Shaping a nanobody to an acidic and oily site on a DUF6894 protein

A surface that sets carboxylates beside hydrocarbon poses an awkward chemical problem: a binder has to cover the oily side chains without stripping water from charges it cannot pair. The target here, a DUF6894 domain-containing protein from Bradyrhizobium sp., presented such a surface across its strands, loops and helical face. Everything said here about structures and binding comes from computational prediction, not measurement.

The target sequence was: MPRYFFNVYHDRALIDDEGEELPDKHTAWKEATMTTGQMLQSMDGSFLPGTEWRLEVTDEFANPLYVIHVIAEKPR

The starting nanobody, 122 residues long, was: QVQLVESGGGLVQAGGSLRLSCAASGSTVSDYNMGWYRQAPGKQRELVAVIINGRRKLYADSVEGRSTISSDNAKNTVYLQLSSLKPEDTAVYYCNAQRYNPDSEDGVDNYWGQGTQVTVSS

A model of the two together, with the target as the first chain:
Amino acid sequence: MPRYFFNVYHDRALIDDEGEELPDKHTAWKEATMTTGQMLQSMDGSFLPGTEWRLEVTDEFANPLYVIHVIAEKPR
Amino acid sequence: QVQLVESGGGLVQAGGSLRLSCAASGSTVSDYNMGWYRQAPGKQRELVAVIINGRRKLYADSVEGRSTISSDNAKNTVYLQLSSLKPEDTAVYYCNAQRYNPDSEDGVDNYWGQGTQVTVSS
């Protein structure tokens, strides 16, 4: 099965050096959204407006497949 | 209710290795996002490694390639293996357990251990 990597960037890079074998890139997308949701829930209000958070999914050859950007803004 | 107890810290020479342990009681580690954080003197606490959703392991870039987080569900224990240690790895290391809990007042269960000191001499 193909191997996918899920790296997270906020204040620092959080690196997935092991990766995960998944059947296809659509399954990797579902895992990316699940991981994003769980990490944002655990921030307990520390994800402040004006900051950015992103998750990058790559294949085993480091080709980027998906990026999830989470940006919080305070409307005027 | 959940208690986390770290162990395995100590004094080690640069280039050495340590395995930190976090024994949990009061709940099952597989129900939580389990993480290791560290705080060096005069610095902010920083994430070192985390297991998300019971399987996805992420590492801070400062320890990538030199650390491995793992769990032993039978012992209800999470480990952090540190290798190729550097003086800059000197810090108190804390175990953390977090999970979403819509029934809790804050929506999140969040527990910390008391920490274990790691000192790396040159």
């Amino acid at each position: 099965m193909p191997r996918y990597f899920f790296n997270v960037y906020h204040d620092r890079a959080l690196i997935d050096d092991e990766g995960e074998e998944l059947p296809d890139k659509h399954t990797a997308w579902k895992e990316a959204t699940m991981t994003t949701g769980q990490m944002l829930q655990s921030m307990d209000g520390s994800f402040l407006p004006g900051t950015e958070w992103r998750l990058e999914v790559t294949d085993e050859f480091a080709n980027p497949l998906y990026v999830i950007h989470v940006i919080a803004e305070k409307p005027r | 209710q959940v208690q986390l107890v770290e162990s395995g810290g100590g004094l080690v020479q640069a280039g050495g290795s340590l395995r930190l342990s976090c024994a949990a009681s009061g709940s099952t580690v597989s129900d939580y996002n389990m993480g290791w954080y560290r705080q060096a003197p005069g610095k902010q606490r920083e994430l070192v490694a985390v297991i998300i959703n019971g399987r996805r392991k992420l590492y801070a870039d400062s320890v990538e390639g030199r650390s491995t987080i793992s769990s032993d569900n039978a012992k209800n224990t999470v480990y952090l293996q540190l290798s190729s240690l550097k003086p800059e790895d000197t810090a108190v290391y804390y175990c953390n357990a977090q999970r979403y809990n819509p029934d809790s007042e804050d929506g999140v269960d969040n527990y910390w251990g008391q920490g274990t000191q790691v000192t790396v001499s040159s």

Numbering is sequential along each chain, with no antibody scheme applied. At the start, the binder's CDR2 supplied most of the contacts, reaching the target's helical T35, Q38 and M39, its strand residue I15, and acids including E18, E20 and E31. Framework residues lay along the target's R12 to I15, and CDR3 reached its Q41 and S42. Each new design was made from, and compared with, the best so far, called the working design.

The first design changed V to L at position 50 in CDR2 and Q to K at position 98 in CDR3. Once these were introduced, the nanobody became a tighter predicted binder. V50 had made no steady contact, whereas the longer leucine just reached the target's L14 and M39, plausibly starting to fill an oily gap. K98 only grazed the target's S42, where glutamine had rested, and the binder's N33 gained hydrogen bonds to S42 and the Q38 backbone. The credit could not be divided, and both changes entered the working design.

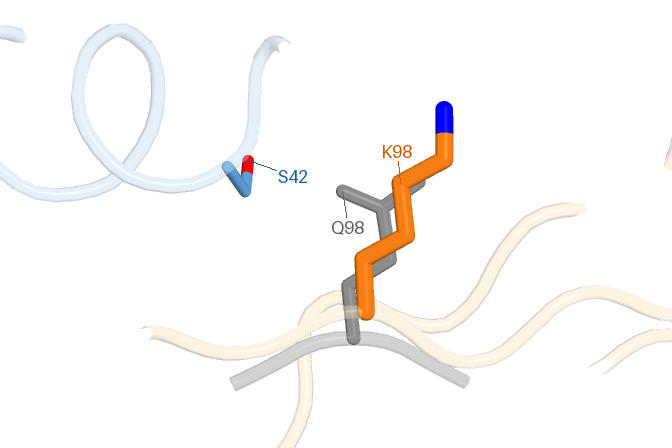
Q to K at position 98 beside the target's S42, with the old side chain gray, the new one orange and target residues blue. These views use one predicted model apiece and draw its polar contacts as dashes; the text follows the consensus of the predictions, so the two can differ.

Next came K to Y at position 57 and V to H at position 108. The pair appeared severely detrimental to modelled binding. K57 had formed a salt bridge with the target's E18, and V108 in CDR3 had leaned on its D44. No reliable complex emerged, so new contacts could not be read, but tyrosine could not have replaced the lost charge. Both changes were dropped.

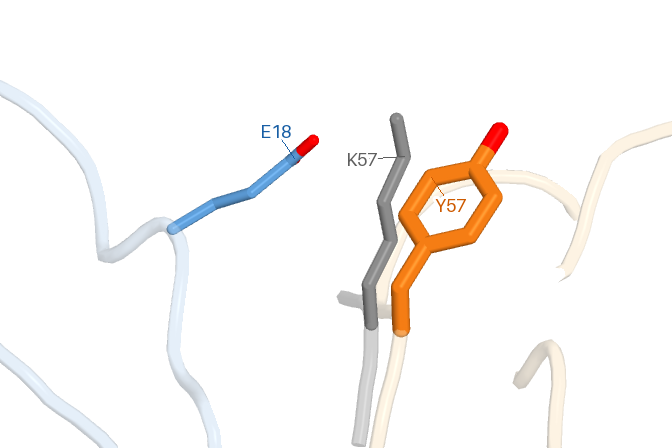
K to Y at position 57, with the target's E18.

Another design combined T to S at position 28, L to V at position 50 and G to P at position 107. In silico, these lowered affinity, and they were not kept. Positions 28 and 107 made no steady contact before or after. Valine gave up the light touch on the target's L14 and M39, and the binder's N33 lost its bond to the Q38 backbone. That suggested leucine's reach was useful, though the other changes may have contributed.

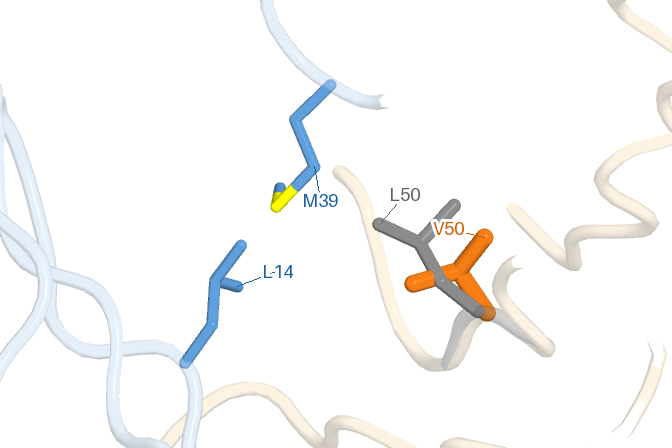
L to V at position 50, near the target's L14 and M39.

With L to R at position 50 and Y to D at position 59, the binder was a far weaker predicted hit than the working design. It had no dependable placement. Arginine would have brought charge to the target's nonpolar L14 and M39. Y59 had lain against the target's D17 while bonding backbone to backbone with I15, so aspartate would have set acid beside acid. Either could explain the loss.

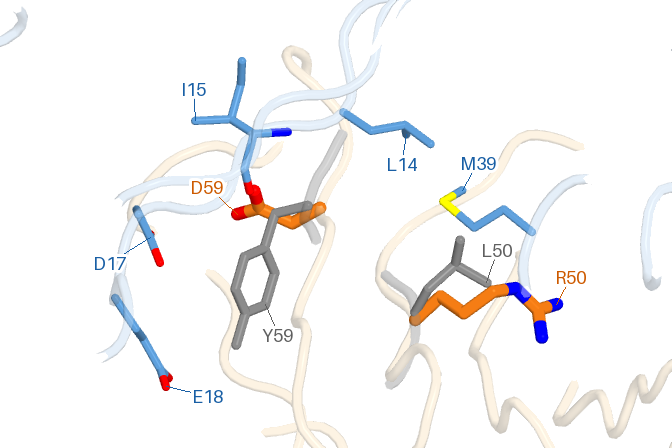
Y to D at position 59 and L to R at position 50, laid onto the earlier pose near the target's L14, I15, D17, E18 and M39.

Owing to N to S at position 53 and Y to L at position 100, the modelled interaction was undermined. The shorter serine only brushed the target's Q38, against which asparagine had nestled, while leucine still met Q41 as tyrosine had. Thinner contact with the helix was a possible cause, and neither change was retained.

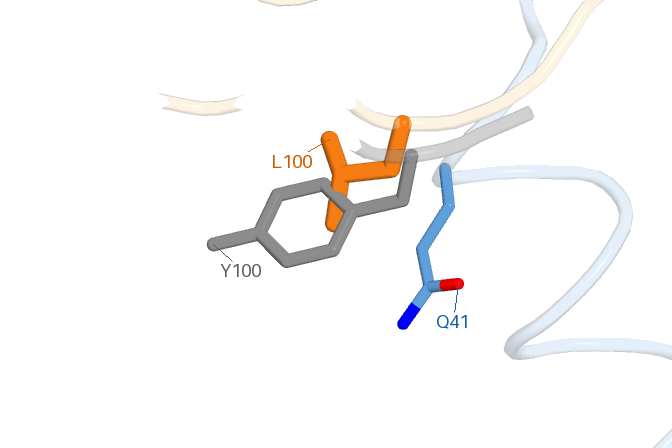
Y to L at position 100, against the target's Q41.

Once I to L at position 52, R to K at position 55 and E to G at position 105 were introduced, predicted binding tightened. L52 still covered the target's Q38 and M39, K55 kept the salt bridges to E20 and E31, and position 105 in CDR3 made no steady contact either way. Nearby, the binder's L50 settled onto M39 and R56 onto T35, although L58 lost touch with V8. A subtly better fit, or one less acid facing an acidic target, might have helped. All three joined the working design.

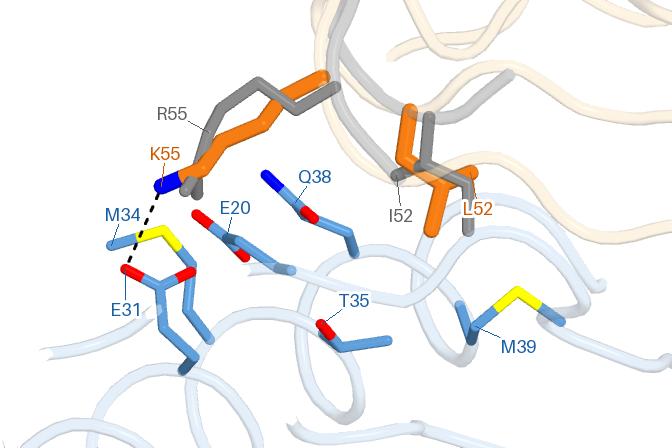
I to L at position 52 and R to K at position 55, with the target's E20, E31, T35, Q38 and M39.

The following design carried L to Y at position 52, Y to F at position 59 and Y to M at position 100. These appeared highly damaging to predicted binding, and no trustworthy pose remained. A ring might have crowded the target's Q38 and M39, phenylalanine lacked the hydroxyl available for Y59's hydrogen bond to its E18, and methionine replaced the ring beside its Q41. This design alone could not separate those effects.

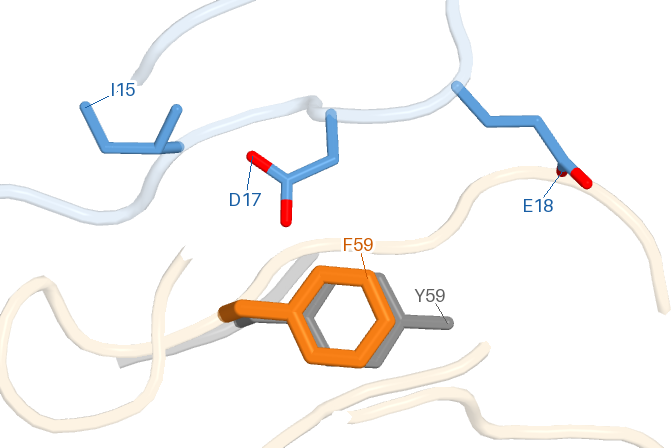
Y to F at position 59, with the target's I15, D17 and E18.

In silico, L to P at position 52 with L to Q at position 58 cut affinity sharply. The binder could not be placed with confidence. Both leucines had touched the target's M39, with L58 also spanning its L14 and D16. Proline may have distorted CDR2, and glutamine would have put a polar amide into a largely oily contact.

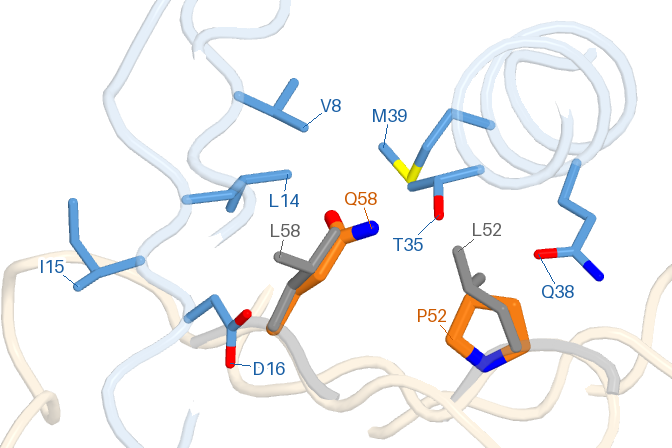
L to Q at position 58 and L to P at position 52, laid onto the earlier pose near the target's L14, D16, Q38 and M39.

The binder with N to T at position 33 and R to T at position 56 was a much poorer predicted hit, with no convincing pose. N33 in CDR1 had bonded to the target's Q38 backbone and touched S42. R56 had lain against the target's F6 and T35, hydrogen-bonded to T35, and paired with D16, E20 and E31. Threonine had neither the reach nor the charge for that, making position 56 the likelier culprit.

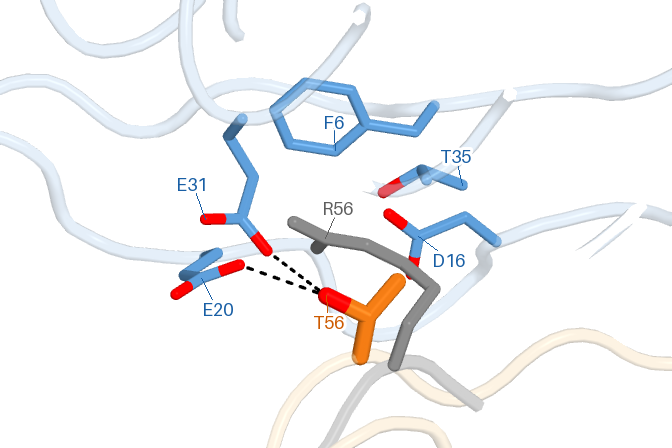
R to T at position 56, among the target's F6, D16, E20, E31 and T35.

Through L to T at position 52, L to I at position 58 and Y to F at position 100, the computed interaction was badly undermined. The pose became uncertain. Phenylalanine preserved a ring for the target's Q41, but threonine and isoleucine branch close to the backbone and may have fitted poorly where the leucines had flanked its M39. Threonine also offered less oily surface.

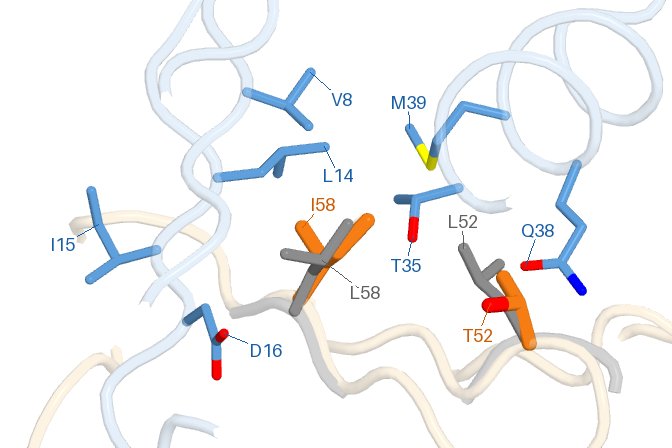
L to I at position 58 and L to T at position 52, laid onto the earlier pose near the target's L14, D16, Q38 and M39.

Once N to G at position 53 and L to V at position 58 were made, the nanobody became a far weaker predicted binder, without a well-defined complex. Glycine removed the side chain that had hydrogen-bonded to the target's Q38. Valine, though still hydrophobic, was perhaps too short to span its L14, D16 and M39.

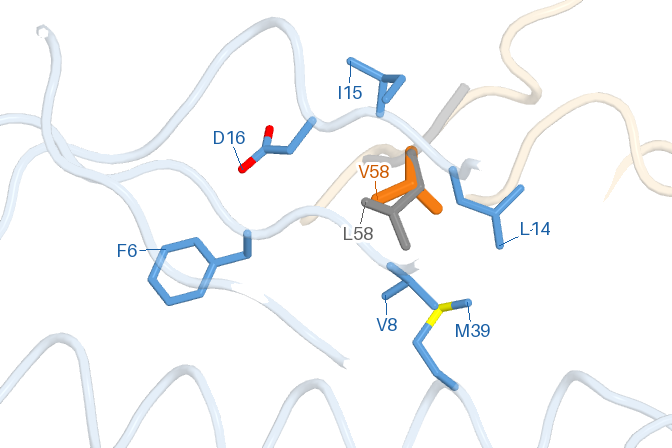
L to V at position 58, with the target's L14, D16 and M39.

The pairing of L to W at position 50 with K to N at position 55 appeared very harmful to modelled binding. No credible arrangement was found. Tryptophan may have overfilled the space where leucine met the target's M39, while neutral asparagine could not have maintained the salt bridges to its E20 and E31.

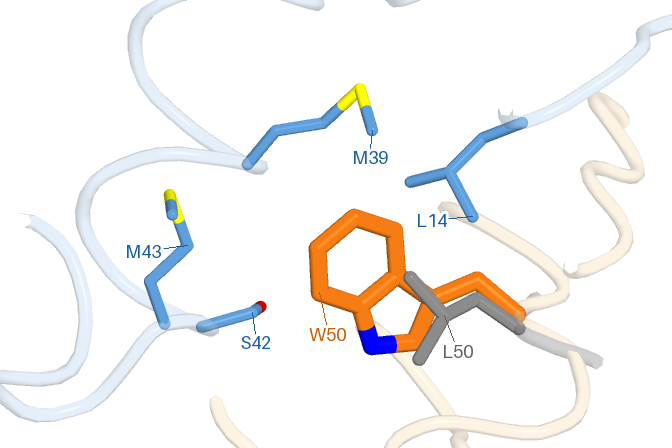
L to W at position 50, near the target's L14, M39, S42 and M43.

In silico, L to R at position 58 together with Y to R at position 100 reduced affinity steeply, leaving the binding mode unresolved. Although the target was acidic, arginine at 58 would have pushed charge between its L14 and M39, and the partner of position 100 had been the neutral Q41. Positive charge apparently needed the right location.

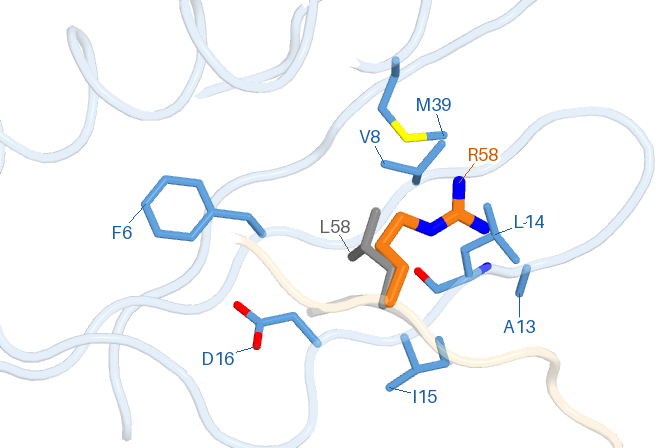
L to R at position 58, laid onto the earlier pose near the target's F6, L14, D16 and M39.

The binder bearing R to I at position 56 and Y to L at position 59 was a far weaker computed hit, and its position could not be trusted. Isoleucine might have suited the target's F6 but could not pair with D16, E20 or E31, echoing the problem with threonine. Leucine also removed the ring that had covered the target's D17.

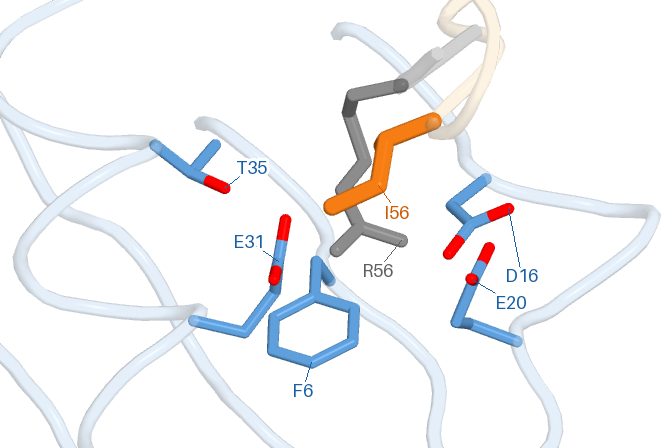
R to I at position 56, among the target's F6, D16, E20, E31 and T35.

With Y to F at position 59 and Y to S at position 100, the predicted interaction was essentially undisturbed. F59 lost the hydrogen bond to the target's E18 but kept the backbone bond to I15 and the contact with D17, and serine still reached Q41. Neither the hydroxyl at 59 nor the ring at 100 seemed essential. The working design stayed as it was.

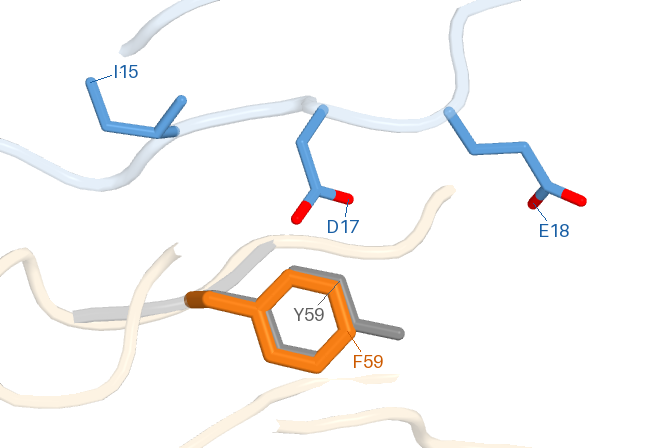
Y to F at position 59, beside the target's I15, D17 and E18.

Once L to Y at position 52 accompanied Y to F at position 59, predicted binding became far weaker, with no secure pose. Because F59 had just been tolerated, this pointed to tyrosine at 52, probably too bulky against the target's Q38 and M39. The same clash could explain the earlier design containing both changes.

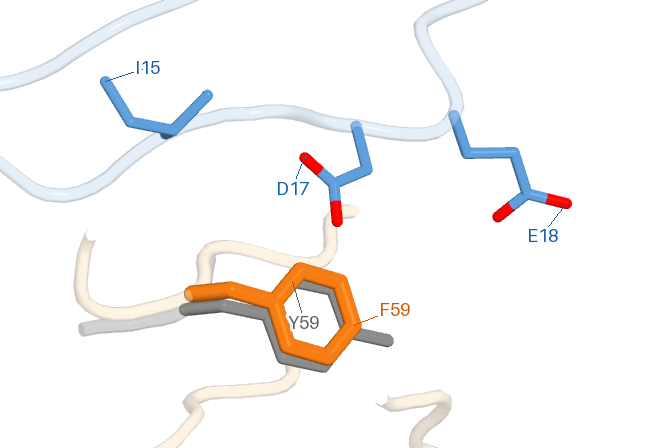
Y to F at position 59, shown with the target's I15, D17 and E18.

Changing G to Q at position 54 and G to P at position 107 appeared beneficial to modelled binding. Neither position contacted the target steadily before or after. The binder's N33 lost its contacts with the target's Q38 and S42, and its D106 came near the like-charged D44, so the contacts did not explain the gain. Replacing glycines may have stiffened the loops, although P107 had also featured in a weaker design. Both changes entered the working design.

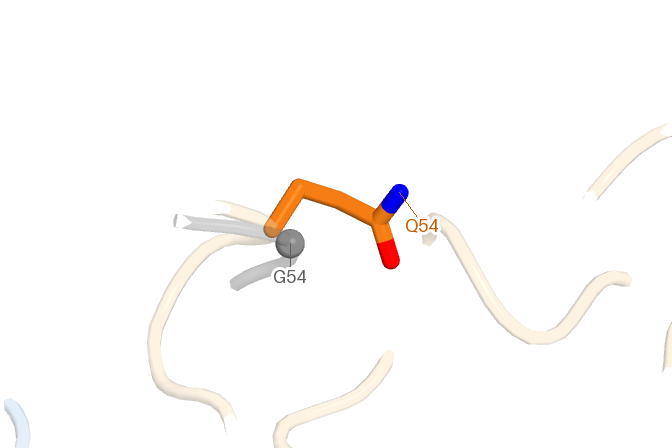
G to Q at position 54, with no target residue close enough to be drawn.

In silico, L to P at position 52, Y to D at position 59 and D to H at position 106 lowered affinity drastically, and no clear pose survived. Histidine might have eased repulsion from the target's D44, but proline again threatened the contact with its Q38 and M39, and aspartate again faced its D17. These changes were discarded.

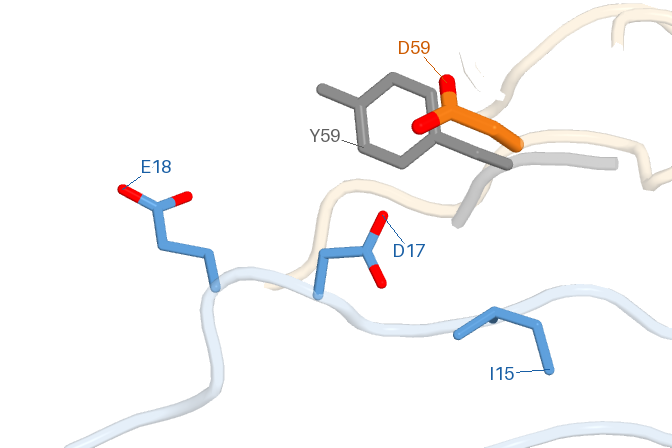
Y to D at position 59, with the target's I15, D17 and E18.

The best design overall was therefore the one carrying L50, L52, Q54, K55, K98, G105 and P107. It had a confidently modelled interface and was predicted to bind far better than the starting nanobody.

Its sequence was: QVQLVESGGGLVQAGGSLRLSCAASGSTVSDYNMGWYRQAPGKQRELVALILNQKRKLYADSVEGRSTISSDNAKNTVYLQLSSLKPEDTAVYYCNAKRYNPDSGDPVDNYWGQGTQVTVSS

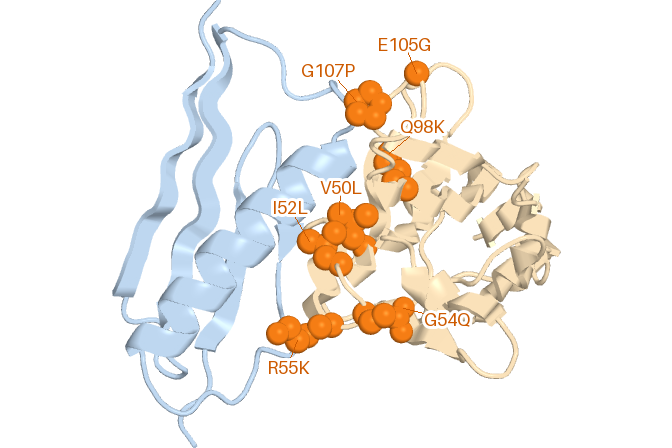
The final complex, with the target pale blue, the binder pale orange and side chains that differ from the start as orange spheres.

Taken together, the predictions favored a CDR2 offering medium-sized aliphatic side chains to the target's M39 and L14, with leucines at 50, 52 and 58 in the best design. Beside them they favored long cations: R56 for the target's D16, E20 and E31, lysine or arginine at 55 for E20 and E31, and K57 for E18. Position 59 suited tyrosine or phenylalanine against the target's D17, with its backbone bonded to I15, and asparagine at 53 suited Q38. At the edges, the binder's E46 and D61 paired with the target's R12, L47 covered its L14, and K98, V108 and N110 gathered around its D44, while position 100 seemed less demanding.

Since changes always came in groups, most individual preferences remained inferences. On that footing, the predictions argued against large rings at 50 or 52, proline or threonine at 52, charge at 50 or 58, shorter, beta-branched or polar replacements for L58, an acid at 59, and any loss of positive charge from positions 55 to 57.